# Editing a helical minibinder against an RNA 2',3'-cyclic phosphodiesterase

This site on the RNA 2',3'-cyclic phosphodiesterase from Hyphomicrobiales mixes aromatic rings and histidines with many arginines. A binder must cover greasy surface while accommodating charged and polar groups that are costly to take out of water.

Target sequence: MPRLFTGLEIPPEIGEALARCRGGLPGARWIEPEDYHITLRFLGDVDGTVADDLCEGLAEARPRGPIPVTLEGLSSFGGDKPRALFAAVAAVPDLVDLQAEQERITRRAGAEPERRKFTPHVTLARLRREASPEAVAMYLSQAPLFEPLRFTASRVALFSARESTGGGPYVTEAVFPFA

Starting binder, 94 residues in three helices: DEEEVAFLLFILEEMEWEIEQIFEELKMLEESGDMSEEEREMLKEAKELIKEFEQLMEDMNGGEEGEPPLSLDELMKRFDDMEDFMDQFDESNQ

Structure prediction before any mutation:
Amino acid sequence: MPRLFTGLEIPPEIGEALARCRGGLPGARWIEPEDYHITLRFLGDVDGTVADDLCEGLAEARPRGPIPVTLEGLSSFGGDKPRALFAAVAAVPDLVDLQAEQERITRRAGAEPERRKFTPHVTLARLRREASPEAVAMYLSQAPLFEPLRFTASRVALFSARESTGGGPYVTEAVFPFA
Amino acid sequence: DEEEVAFLLFILEEMEWEIEQIFEELKMLEESGDMSEEEREMLKEAKELIKEFEQLMEDMNGGEEGEPPLSLDELMKRFDDMEDFMDQFDESNQ
């Protein structure tokens, strides 16, 4: 069964900038730059009928204009047991609206409702126990002054995690331009 | 706090993906007849972790408007259980 999610691709130049953050943190399992993305809707394992209906719904989506994307800075999550290092993404109204449309399309294809708040981000690393909260705080404090990274999104991608062992590799199965 | 729970759940979902892959690998060993007793225990544990995650998601979705957020401590316990399993699997495959 395919394992699917929809998301926004990260342009190569933005991915290269994010990749400069790699290293210098014990316990980090760094995501490969070609696997960076912003998840819009996670579906998990779906059968071929749901996958086909999803592709039809994505292809039939109404045209929309390009969406400005801003990566605002690096952070970690997990408090006293940090579990991820990520770049936060500004939740501008056009991006939130795109995600809401993804939710409607995927539910219409047969997915269960998503109850989680949409919190856009780009995961840079999963963190193992060796990544102490002190090490993470030191890493973040020593990072160069992070200036926001900006790009314009113009399509949704359908990704497959069929070969992923957590954090990649992901395969782009299809793309759906906004216009 | 709500934002932290959302991120933790996303990471838990990625870890559950990894455990499902391990489960499928162990299932293939079972079908081939080459499964050790240690691998048989890992298959059972992977199945339990997947079931516990499904119950967690069902409990969250079963709550309607106004449901209190799942506690961070409960989510971190799930992380610890999943990480312990993955470490055990990595050790047995080293």
């Amino acid at each position: 069964m395919p394992r699917l999610f929809t998301g926004l691709e990260i342009p190569p130049e933005i991915g290269e900038a994010l990749a400069r953050c790699r290293g210098g943190l014990p316990g980090a399992r760094w995501i490969e730059p070609e696997d960076y993305h912003i998840t819009l809707r996670f579906l998990g394992d779906v059968d071929g009928t749901v996958a086909d209906d999803l592709c039809e719904g994505l292809a039939e989506a109404r045209p929309r204009g390009p969406i400005p994307v801003t990566l605002e800075g690096l952070s970690s999550f997990g408090g006293d047991k940090p579990r991820a290092l990520f770049a936060a993404v500004a939740a501008v109204p056009d991006l939130v609206d795109l995600q809401a449309e993804q939710e409607r399309i995927t539910r219409r294809a047969g997915a269960e409702p998503e109850r989680r708040k949409f919190t856009p981000h780009v995961t840079l690393a999963r963190l193992r126990r060796e990544a102490s909260p002190e090490a993470v705080a030191m890493y973040l404090s020593q990072a160069p002054l992070f200036e926001p990274l900006r790009f314009t999104a113009s399509r949704v991608a359908l990704f497959s995690a069929r070969e992923s062992t957590g954090g990649g590799p992901y395969v782009t199965e299809a793309v759906f331009p906004f216009a | 706090d709500e934002e932290e729970v959302a991120f933790l759940l996303f990471i838990l979902e990625e870890m559950e993906w990894e455990i499902e892959q391990i489960f499928e690998e162990l299932k293939m060993l079972e079908e081939s007849g080459d499964m050790s007793e240690e691998e048989r225990e890992m298959l059972k544990e992977a199945k339990e972790l997947i079931k516990e995650f499904e119950q967690l998601m069902e409990d969250m979705n079963g709550g309607e408007e106004g449901e209190p957020p799942l506690s961070l401590d409960e989510l971190m316990k799930r992380f610890d259980d999943m990480e312990d399993f993955m470490d055990q699997f990595d050790e047995s495959n080293q």

All structures were computed, and whether an edit strengthened, weakened or preserved binding was likewise a prediction, not a measurement. Each variant was made from the baseline, the best design up to that point.

## E83K

Binder E83, in helix 3, formed a salt bridge with target R83 and hydrogen-bonded to the backbone of target R129. With lysine there, predicted affinity decreased. The variant had no reliable docked position, plausibly because it pointed a positive charge at arginines.

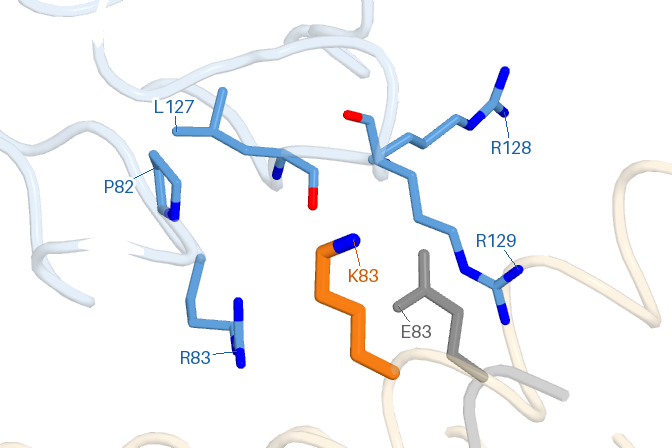
E83K near target R83, R128 and R129, with the old side chain gray, the new one orange and target residues blue. Dashes in these pictures mark polar contacts in a single prediction; the description keeps to bonds found in a majority of the models.

## E3L

Binder E3, at the start of helix 1, lay against target T119. Leucine was expected to hurt binding. The model could not place this variant with confidence, so the contacts offered no explanation.

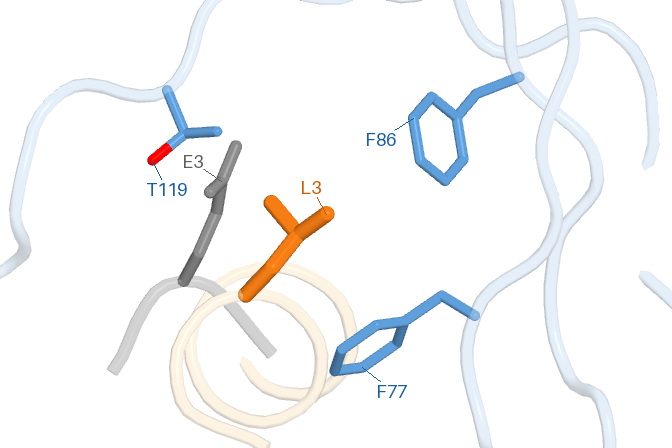
E3L, laid onto the earlier design's pose, with target F77, F86 and T119.

## F79E

In helix 3, binder F79 rested on target R83. Glutamate left predicted affinity about level, and the baseline stayed. E79 kept the contact and added a salt bridge, perhaps offsetting the lost ring.

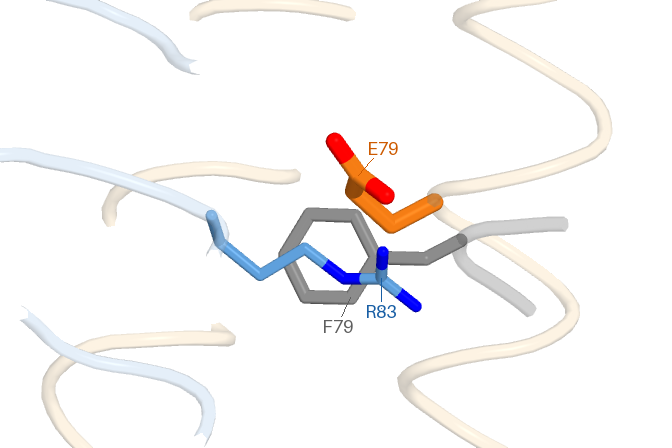
F79E beside target R83.

## G62A

Binder G62, in helix 2, had no persistent target contact. The modelled interface improved with alanine, and the edit was carried forward. A62 also stayed clear of the target, but binder I11 gained contacts with target T123 and R126. Alanine may have steadied the binder's fold by restricting the backbone.

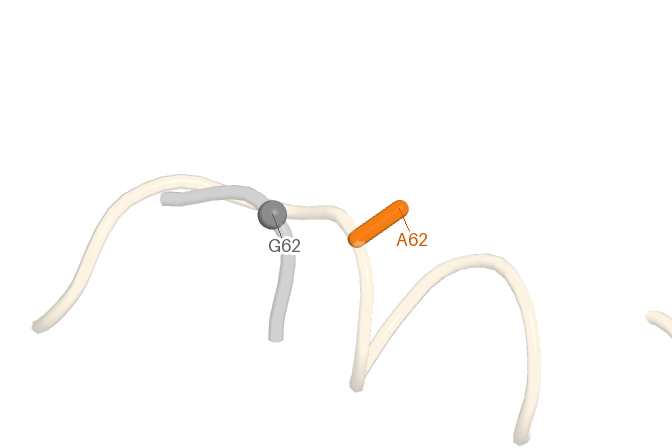
G62A, with no target residue close enough to draw.

## E14A

Binder E14, in helix 1, hydrogen-bonded to target H37 and T39 and lay against target F42. Shortening it to alanine was computed to be unfavorable. A14 only grazed target F42 and Y170, and the lost hydrogen bonds were the likely cost.

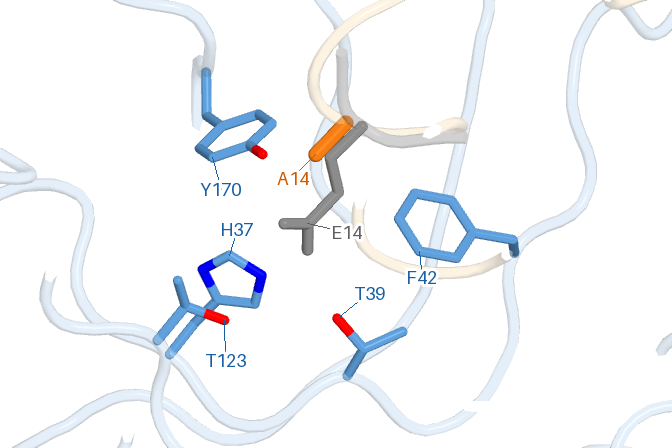
E14A with target H37, T39, F42, T123 and Y170.

## E13H and M15R

Both edits fell in helix 1, where binder E13 touched target F42 and paired with target R116, while binder M15 leaned on target R126. Predicted affinity dropped sharply, and no dependable pose emerged. Removing a salt bridge or setting arginine beside arginine could each have contributed, but the edits were not tested separately.

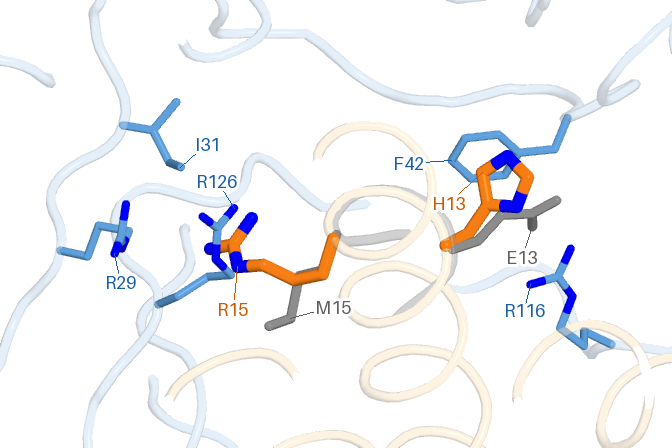
E13H and M15R, laid onto the earlier design's pose, with target R29, F42, R116 and R126.

## D84S

Binder D84, in helix 3, made a salt bridge with target R129. Serine was computed to be roughly neutral and was not kept. S84 had no lasting target contact, suggesting that this ion pair was dispensable.

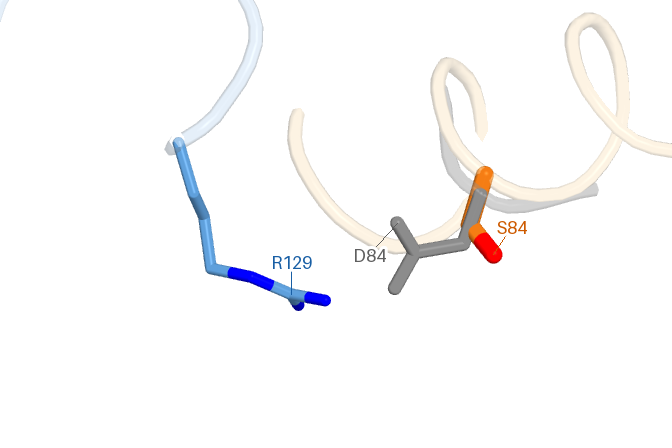
D84S near target R129.

## D80E

One helical turn earlier, binder D80 formed salt bridges with target R83 and R129. Glutamate was expected to hurt binding severely. The variant could not be docked with confidence despite retaining the charge, so side-chain length probably mattered.

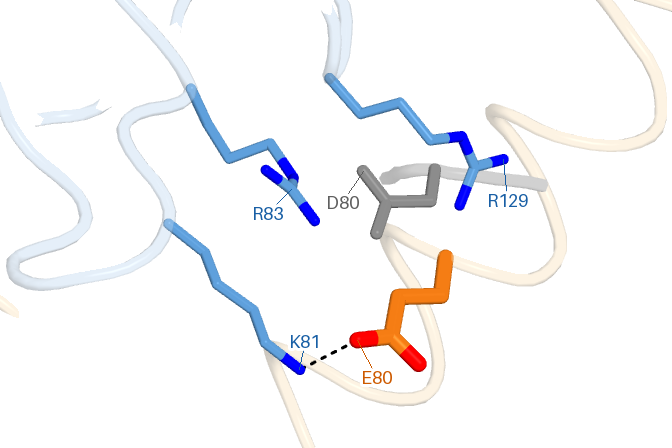
D80E with target K81, R83 and R129.

## F10D

Binder F10, in helix 1, sat against target F42 and R116. Aspartate brought a large increase in predicted affinity and entered the baseline. D10 still touched target F42, contacted target H121 and formed a salt bridge with target R116. A small carboxylate apparently suited this partly charged spot better than a bulky ring.

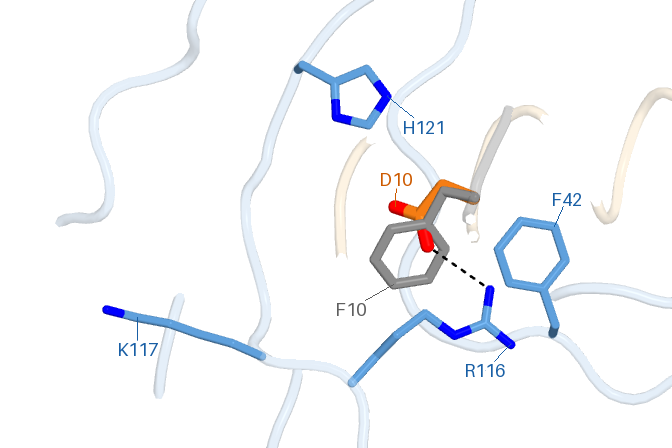
F10D among target F42, R116, K117 and H121.

## D80F

This edit replaced the binder aspartate that bridged target R83 and R129 with phenylalanine. The modelled interface deteriorated greatly. F80 lay against target R83, R128 and R129 but could not balance their charge. Taken with D80E, this suggested a need for aspartate's short reach, probably along with its charge.

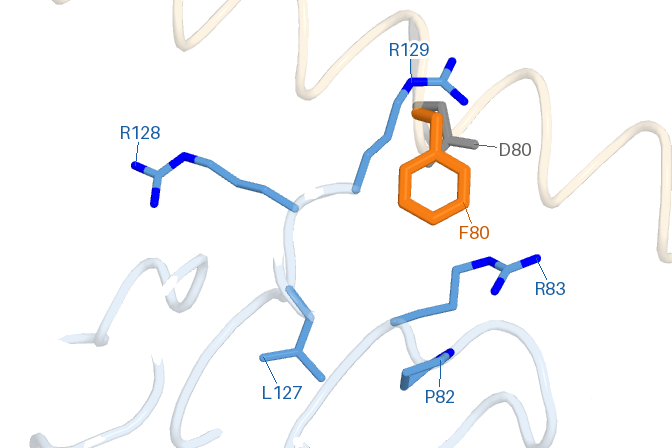
D80F with target R83, R128 and R129.

## F79W

In this baseline, binder F79 contacted target R83 and R126. Enlarging the ring was computed to be unfavorable. W79 kept both partners, but binder W17 lost target F42 and G44, and binder E18 lost its hydrogen bond to target S164. Since glutamate had been tolerated here, extra bulk that shifted helix 1 was a plausible cause.

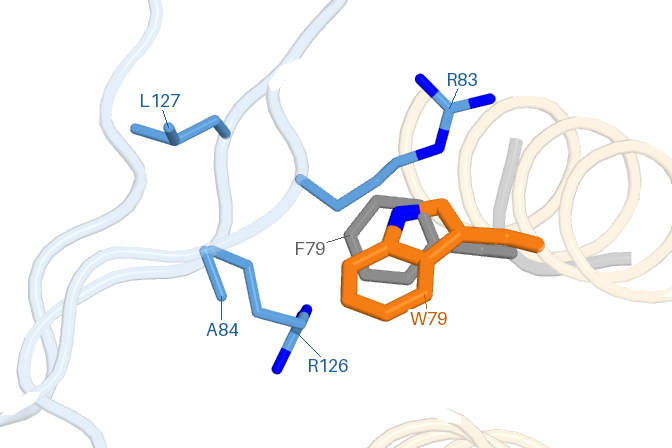
F79W with target R83, A84, R126 and L127.

## E14A with D10 present

Binder E14 now hydrogen-bonded to target H37 and touched target F42. This time alanine lowered predicted affinity by a wide margin. A14 merely brushed target Y170. Both tests pointed to the value of a polar group that reached target H37.

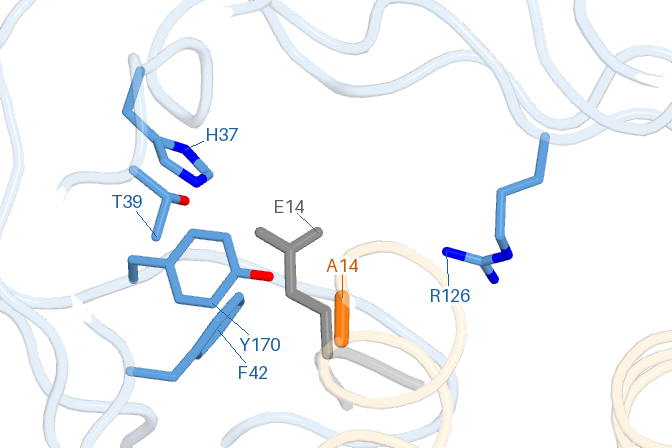
E14A with target H37, T39, F42, R126 and Y170.

## E4A and W17F

In helix 1, binder E4 touched target F77, while binder W17 nestled among target R3, L4, F5, F42, G44 and A161. Together the edits were expected to help, and both were retained. A4 still met target F77. F17 gave up target L4 and G44 but reached target Y170, and binder E14 gained a hydrogen bond to target T123. The smaller ring may have seated better, or alanine may have suited the aromatic neighbor; neither edit could be credited alone.

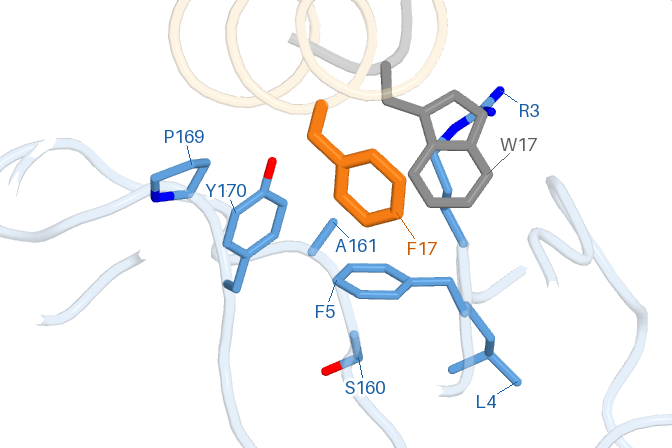
W17F with target R3, L4, F5, A161 and Y170.

## K77D

Binder K77, in helix 3, made no sustained contact with the target. Reversing its charge left the modelled interface about as good as before, and the edit was dropped. D77 found no partner either, so extra negative charge here seemed to offer little.

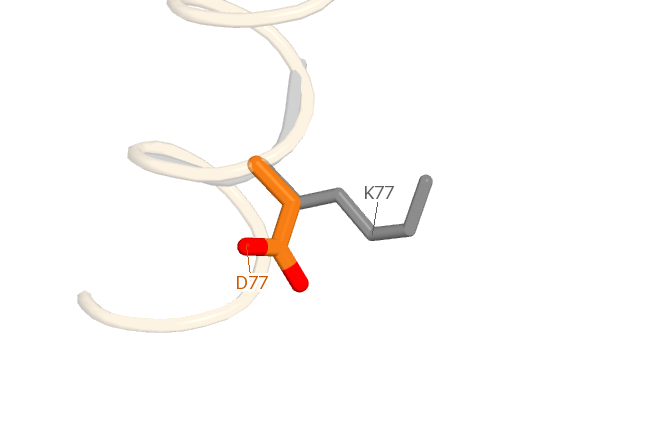
K77D, with no target residue near enough to show.

## E83M

Binder E83 by now formed salt bridges with target R29, R126 and R128. Predicted affinity held roughly steady with methionine, and the baseline was unchanged. M83 lay along the same arginines, so packing may have replaced ion pairing. The earlier loss with lysine therefore more likely reflected added positive charge than the missing acid.

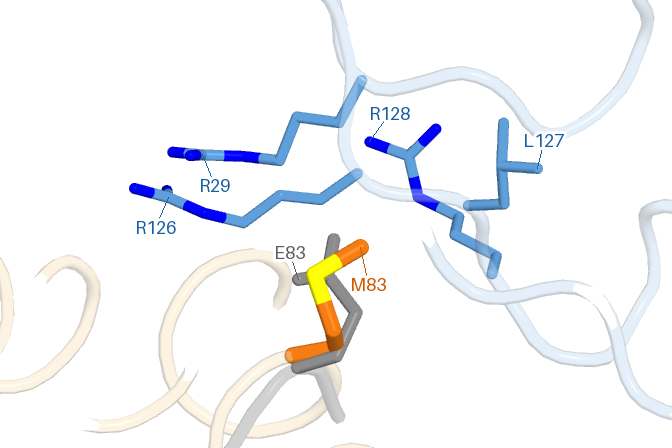
E83M among target R29, R126, L127 and R128.

## M28D

Binder M28, in helix 1, had no regular partner on the target. Aspartate was expected neither to help nor to hurt appreciably, and was not adopted. D28 also remained outside the interface, which probably explained the tolerance.

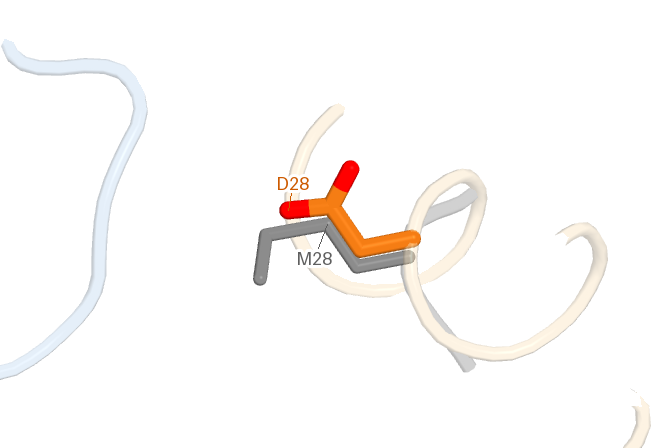
M28D, with no target residue within drawing range.

## L8R

Binder L8, in helix 1, rested on target F77. The modelled interface deteriorated with arginine. R8 still touched the ring, but binder A4 lost it, and binder E14 lost its hydrogen bond to target H37. A long cation likely suited this nonpolar patch poorly and disturbed the helix's seating.

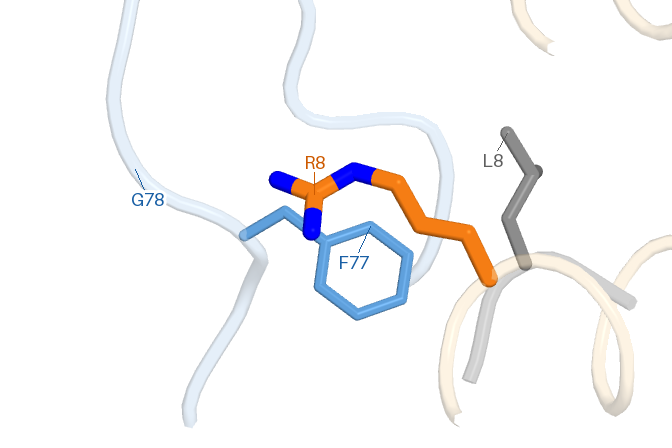
L8R beside target F77 and G78.

## The resulting design

The best design carried E4A, F10D, W17F and G62A. Its interface was modelled with confidence, and its predicted binding was far better than that of the start.

Final sequence: DEEAVAFLLDILEEMEFEIEQIFEELKMLEESGDMSEEEREMLKEAKELIKEFEQLMEDMNAGEEGEPPLSLDELMKRFDDMEDFMDQFDESNQ

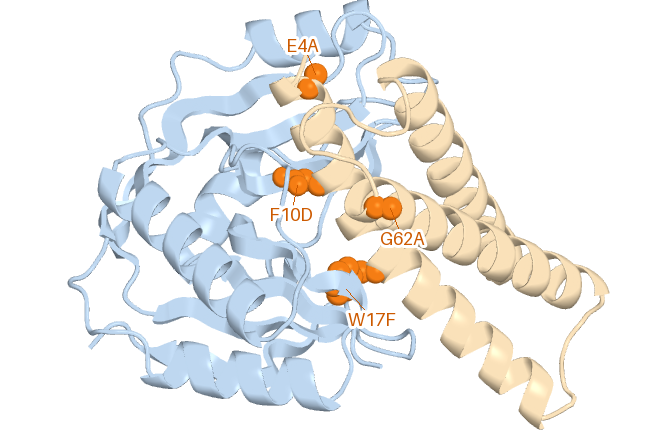
The final complex, with the target pale blue, the binder pale orange and side chains that differ from the start as orange spheres.

## What the target wanted

The predictions favored a helix 1 that combined nonpolar packing with well-placed acids. Binder A4, F7 and L8 covered target F77, and binder F17 sat among target F5, F42 and Y170, although A4 and F17 were only tested together. Binder position 10 favored aspartate over phenylalanine, joining E13 in pairing with target R116. Position 14 favored a glutamate able to hydrogen-bond to target H37.

On helix 3, which faced the target's arginines, the predictions favored aspartate specifically at binder position 80. Position 79 accepted phenylalanine or glutamate, position 83 glutamate or methionine, and position 84 aspartate or serine. Away from the interface, alanine was preferred to glycine at 62, while added acids at 28 and 77 brought no predicted gain.

The changes to avoid in the binder were positive charge at 8 or 83, truncation of E14, larger side chains at 80, tryptophan at 79, leucine at 3, and E13H combined with M15R.